Target, an ester cyclase from Bacillales: MSKRALVNRWFNEVFTKGDVNSLKEITAPDFVSHVPDHDFKGHDAFIKEFMEWYRKVFIDDEWTIDDYLEIDNKSVVRYTGYMTYKGGWFDIPSTDQRVKETGMMIIRFENGLIKEMWCEMSDLNLMHQLRPFN

Starting binder, a nanobody (VHH): EVKLVESGGGLVQPGGSLRLSCAASGFGFSDVLMGWYRQTPGKQRDLVADIFTEGLIGYGDSVKGRFTISRDNTKNTVYLQMNSLKPEDTAVYYCARGLVSIFSDKRYWGQGTQVTVSS

The target site combines hydrophobic residues, including F50, W89, F90, M121, L124 and M127, with charged ones such as D37, D91, D123 and R131. The binder meets it mainly through CDR3, supported by CDR1 and CDR2. Numbering is sequential along each chain rather than following an antibody scheme.

All structures and binding effects here are computed predictions, not experimental findings. Each candidate makes substitutions in the running best, initially the starting binder.

## Positions 101 and 105

What happens with S to H at position 101 and D to M at position 105, both in CDR3?

Result: Predicted binding is reduced, and the start remains the running best. Binder S101 makes a backbone hydrogen bond to target W89, while binder D105 rests against target W89 and F90. The candidate cannot be placed reliably, and neither substitution can be blamed alone.

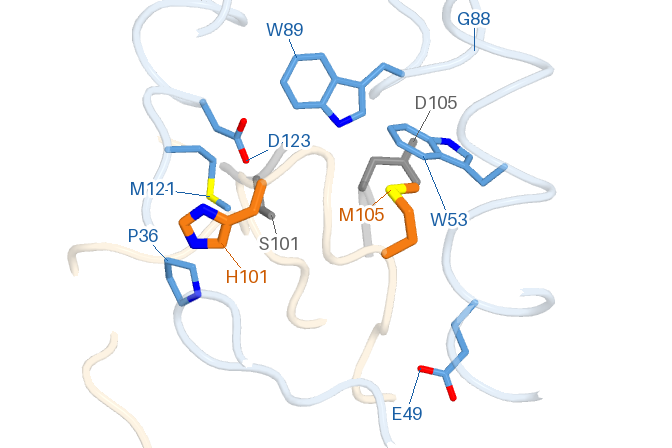
S to H at 101 and D to M at 105, with old side chains gray, new ones orange and target residues, including W53 and W89, blue. The close-ups each come from a single predicted structure, whose polar contacts are dashed; a bond that most other predictions lack is treated as absent in the text.

## Position 103

How does F to I at position 103 in CDR3 fare?

Result: Predicted affinity is lower, so F103 stays. Its ring sits among target V35, F40, F50 and M121. The new pose is uncertain, but the smaller, branched isoleucine plausibly fills this hydrophobic pocket less well.

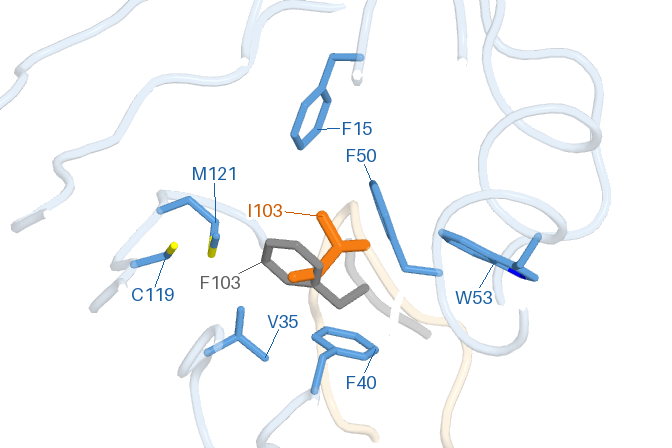
F to I at 103, with target V35, F40, F50 and M121.

## Position 33

What does L to K at position 33 in CDR1 do?

Result: It is predicted to destabilize the complex and is dropped. Binder L33 lies against target F90. Lysine yields no dependable pose, though a charge probably suits this nonpolar contact poorly.

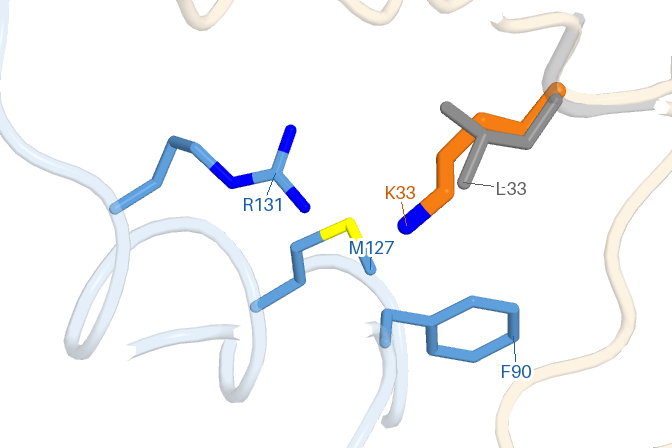
L to K at 33, overlaid on the earlier design's pose, with target F90, M127 and R131.

## Positions 101 and 103

Back in CDR3, what about S to M at position 101 with F to H at position 103?

Result: The candidate is inferior by the score and is set aside. Its binding geometry is unresolved, so the fate of the backbone bond to target W89 is unknown. Polar histidine may be a poor match for the phenylalanine's pocket, but methionine could also contribute.

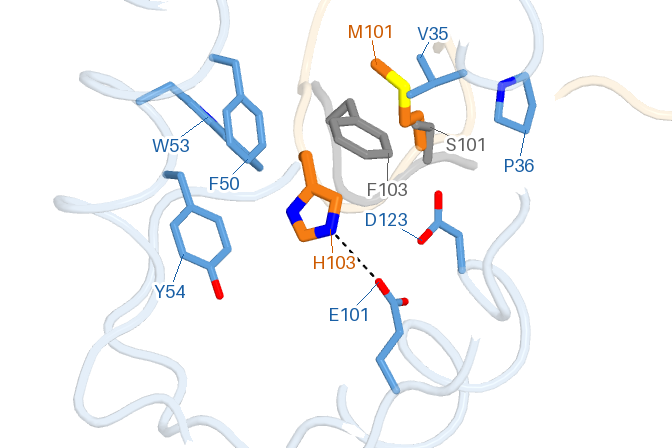
S to M at 101 and F to H at 103, with target V35, F50, W53 and D123.

## Position 99

What follows from L to Y at position 99 in CDR3?

Result: Predicted affinity is higher, and this becomes the running best. Both side chains touch target P36 and D37, so the contacts alone do not explain the gain. Aromatic rings often stack well on proline, which may help here.

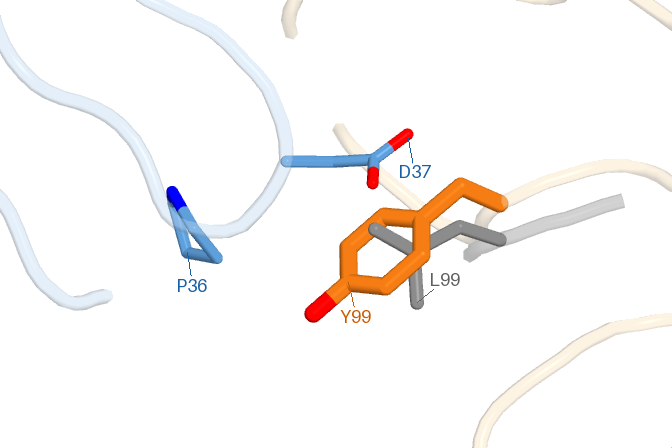
L to Y at 99, with target P36 and D37.

## Position 52

How does the complex respond to F to V at position 52 in CDR2?

Result: Predicted binding is greatly improved, and V52 joins Y99 in the running best. Phenylalanine presses on target L124, whereas valine only grazes L124 and M127. Meanwhile, binder D31 gains contact with target L124, and binder L33 with target M127. Removing the bulky ring may let neighbouring residues settle closer.

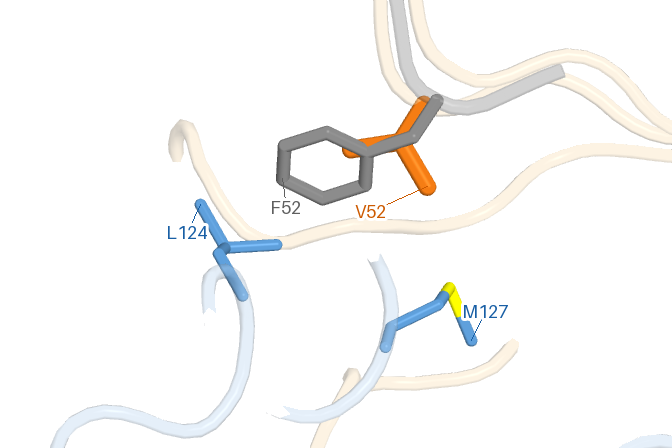
F to V at 52, with target L124 and M127.

## Position 104

What is the effect of S to I at position 104 in CDR3?

Result: Predicted affinity is much lower, so serine stays. Isoleucine touches target H38, but the backbone hydrogen bond to target W89 disappears, as does the bond from binder Y37 to target D91. New hydrogen bonds elsewhere evidently do not compensate. Branching close to the backbone may shift the loop.

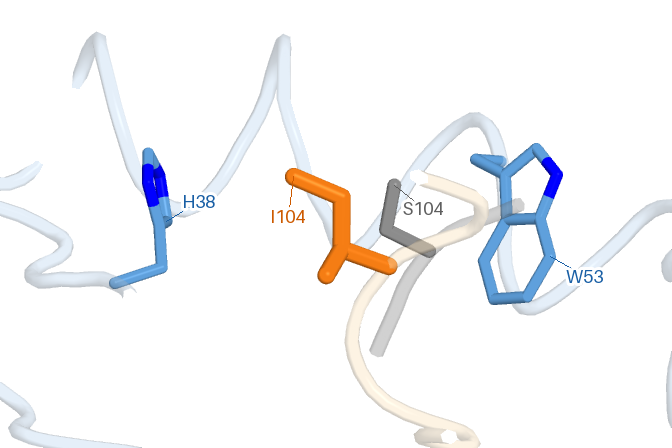
S to I at 104, with target H38 and W53.

## Positions 104 and 107

What if CDR3 takes S to N at position 104 and R to N at position 107?

Result: The pair is predicted to destabilize the complex severely and is discarded. Binder R107 lies on target F90 and forms a salt bridge with D91, which neutral asparagine cannot reproduce. The bond from position 104 to target W89 may also suffer, but there is no reliable pose, and the effects cannot be separated.

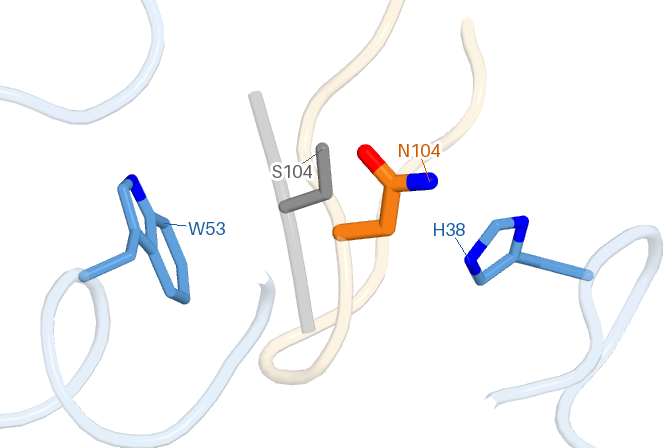
S to N at 104, with target H38 and W53.

## Positions 56 and 97

How do L to W at position 56 in CDR2 and R to Y at position 97 in CDR3 perform together?

Result: Predicted binding is reduced, and neither is kept. Binder L56 contacts target M127, H128 and R131; tryptophan retains H128 but trades the others for L124 and F133. Position 97 has no persistent target contact either way, although an indirect effect is possible.

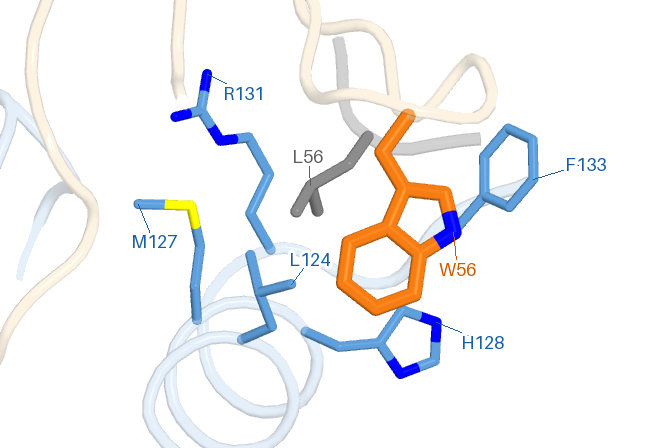
L to W at 56, with target L124, M127, H128, R131 and F133.

## Positions 56 and 104

And L to W at position 56 with S to Y at position 104?

Result: Predicted binding is essentially unchanged, and the running best stands. Tryptophan hydrogen-bonds to target H128 but lacks leucine's contacts with M127 and R131. Tyrosine touches target H38, bonds to the backbone of P36 and, unlike isoleucine, preserves the backbone bond to W89. Binder Y37 loses its bond to target D91. Gains and losses may cancel, but size alone seems not to be the obstacle at 104.

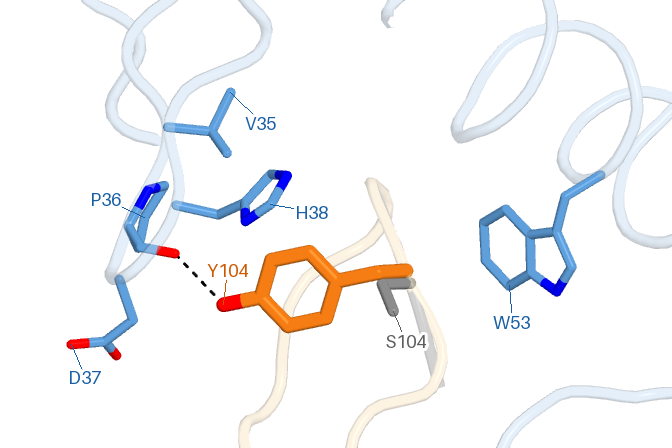
S to Y at 104, with target P36, H38 and W53.

## Position 98

What comes of G to A at position 98 in CDR3?

Result: Predicted affinity is about the same, so glycine remains. The added methyl group turns a glancing contact with target F90 into a firmer one, while binder D31 loses touch with target L124.

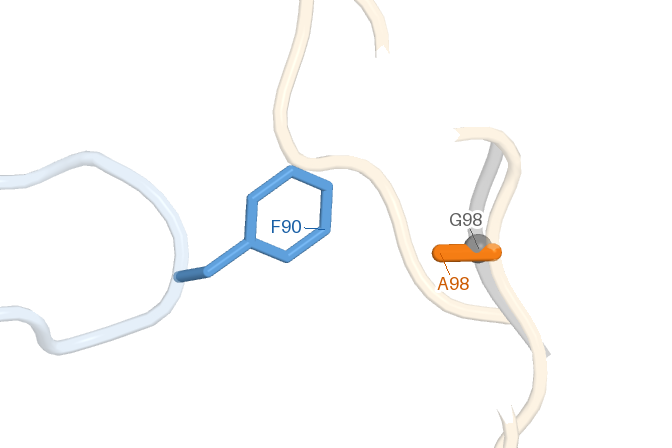
G to A at 98, with target F90.

## Position 52 again

Where does V to I at position 52 rank?

Result: It is roughly level by the score, and valine is retained. Isoleucine meets target L124 and M127 more fully, but binder D31 loses L124, and binder L33 and L56 lose M127. The extra carbon seems merely to redistribute the packing.

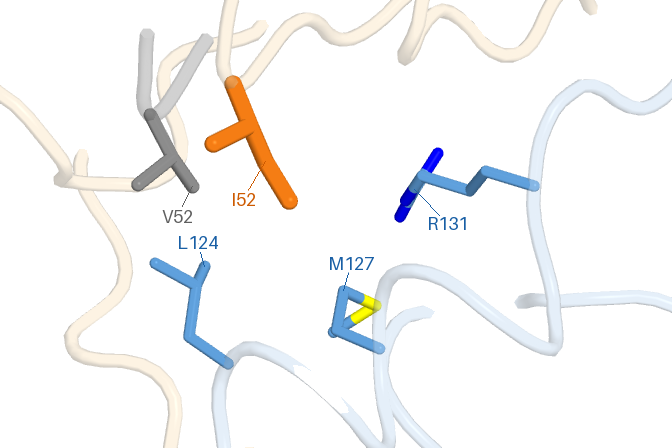
V to I at 52, with target L124, M127 and R131.

## Positions 97 and 105

What do R to F at position 97 and D to T at position 105 do in CDR3?

Result: Predicted affinity is lower, and both are dropped. Binder D105 touches target W53, W89 and F90 in the running best; threonine keeps only W53. Binder I102 also loses target Y54 and L126 while gaining W89. Lost packing may be responsible, though position 97, still without lasting target contact, could act indirectly.

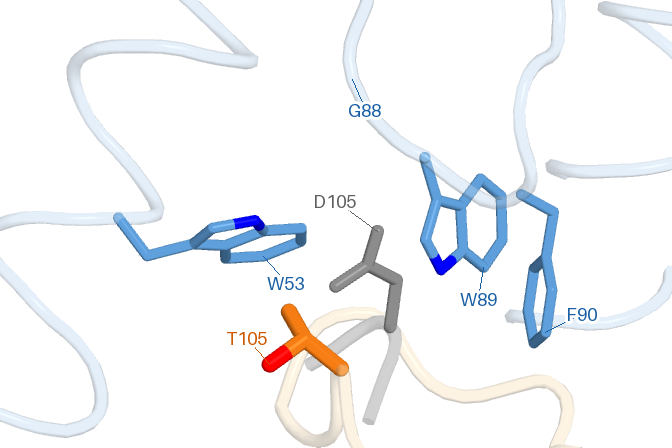
D to T at 105, with target W53, W89 and F90.

## Positions 32 and 55

What about V to Y at position 32 in CDR1 with G to D at position 55 in CDR2?

Result: The pair is predicted to stabilize the complex and enters the running best. Neither original residue steadily touches the target. Now tyrosine rests on target D37 and hydrogen-bonds to it, while aspartate meets target F133. Binder F103 also gains target F15, and binder D105 bonds to the backbone of target F90. The broader interface may explain the gain, but neither substitution is tested alone.

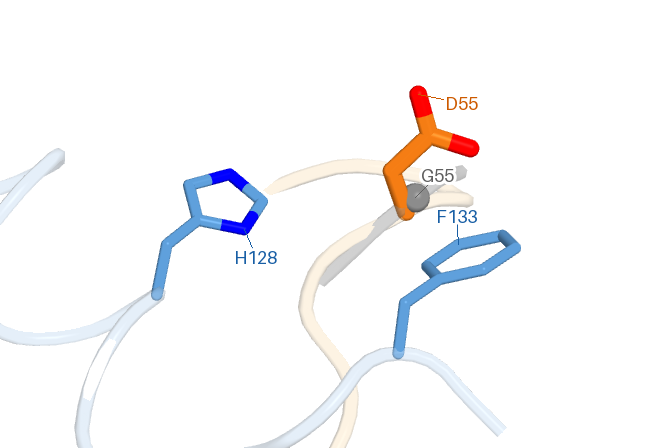
G to D at 55, with target H128 and F133.

## Position 53

How does T to N at position 53 in CDR2 compare?

Result: Predicted binding is effectively unchanged, and threonine stays. Neither polar side chain engages the target consistently, and a firmer contact between binder V52 and target L124 brings no evident benefit.

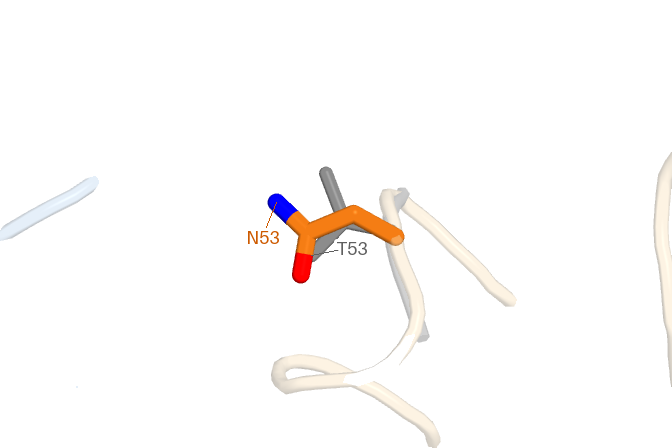
T to N at 53, with no target residue near enough to draw.

## The overall best

The best design carries V to Y at position 32, F to V at position 52, G to D at position 55 and L to Y at position 99. Its predicted affinity is much higher than the start's, and its interface is modelled with confidence.

Final sequence: EVKLVESGGGLVQPGGSLRLSCAASGFGFSDYLMGWYRQTPGKQRDLVADIVTEDLIGYGDSVKGRFTISRDNTKNTVYLQMNSLKPEDTAVYYCARGYVSIFSDKRYWGQGTQVTVSS

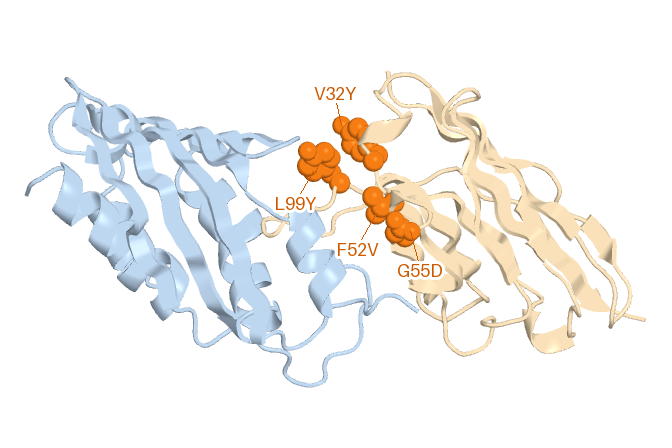
The whole final complex, with the target pale blue, the binder pale orange and side chains that differ from the start as orange spheres.

## What the target wants

The predictions favor a hydrophobic CDR3 core: binder V100 and I102, which were never varied, and F103 in the pocket around target F50. Around it, they favor tyrosine at 99 and backbone hydrogen bonds from 101 and 104 to target W89. The best design also keeps binder D105 against target W89 and F90, and salt bridges from binder R107 to target D91 and binder D50 to target R131.

Beyond CDR3, they favor nonpolar leucine at 33, a modest aliphatic residue such as valine or isoleucine at 52, and Y32 together with D55.

They disfavor lysine at 33, phenylalanine at 52, and isoleucine at 103 or especially 104. Larger residues at 101, aromatics at 97, histidine at 103 and replacements for D105 or R107 also warrant caution, though that evidence comes only from paired substitutions.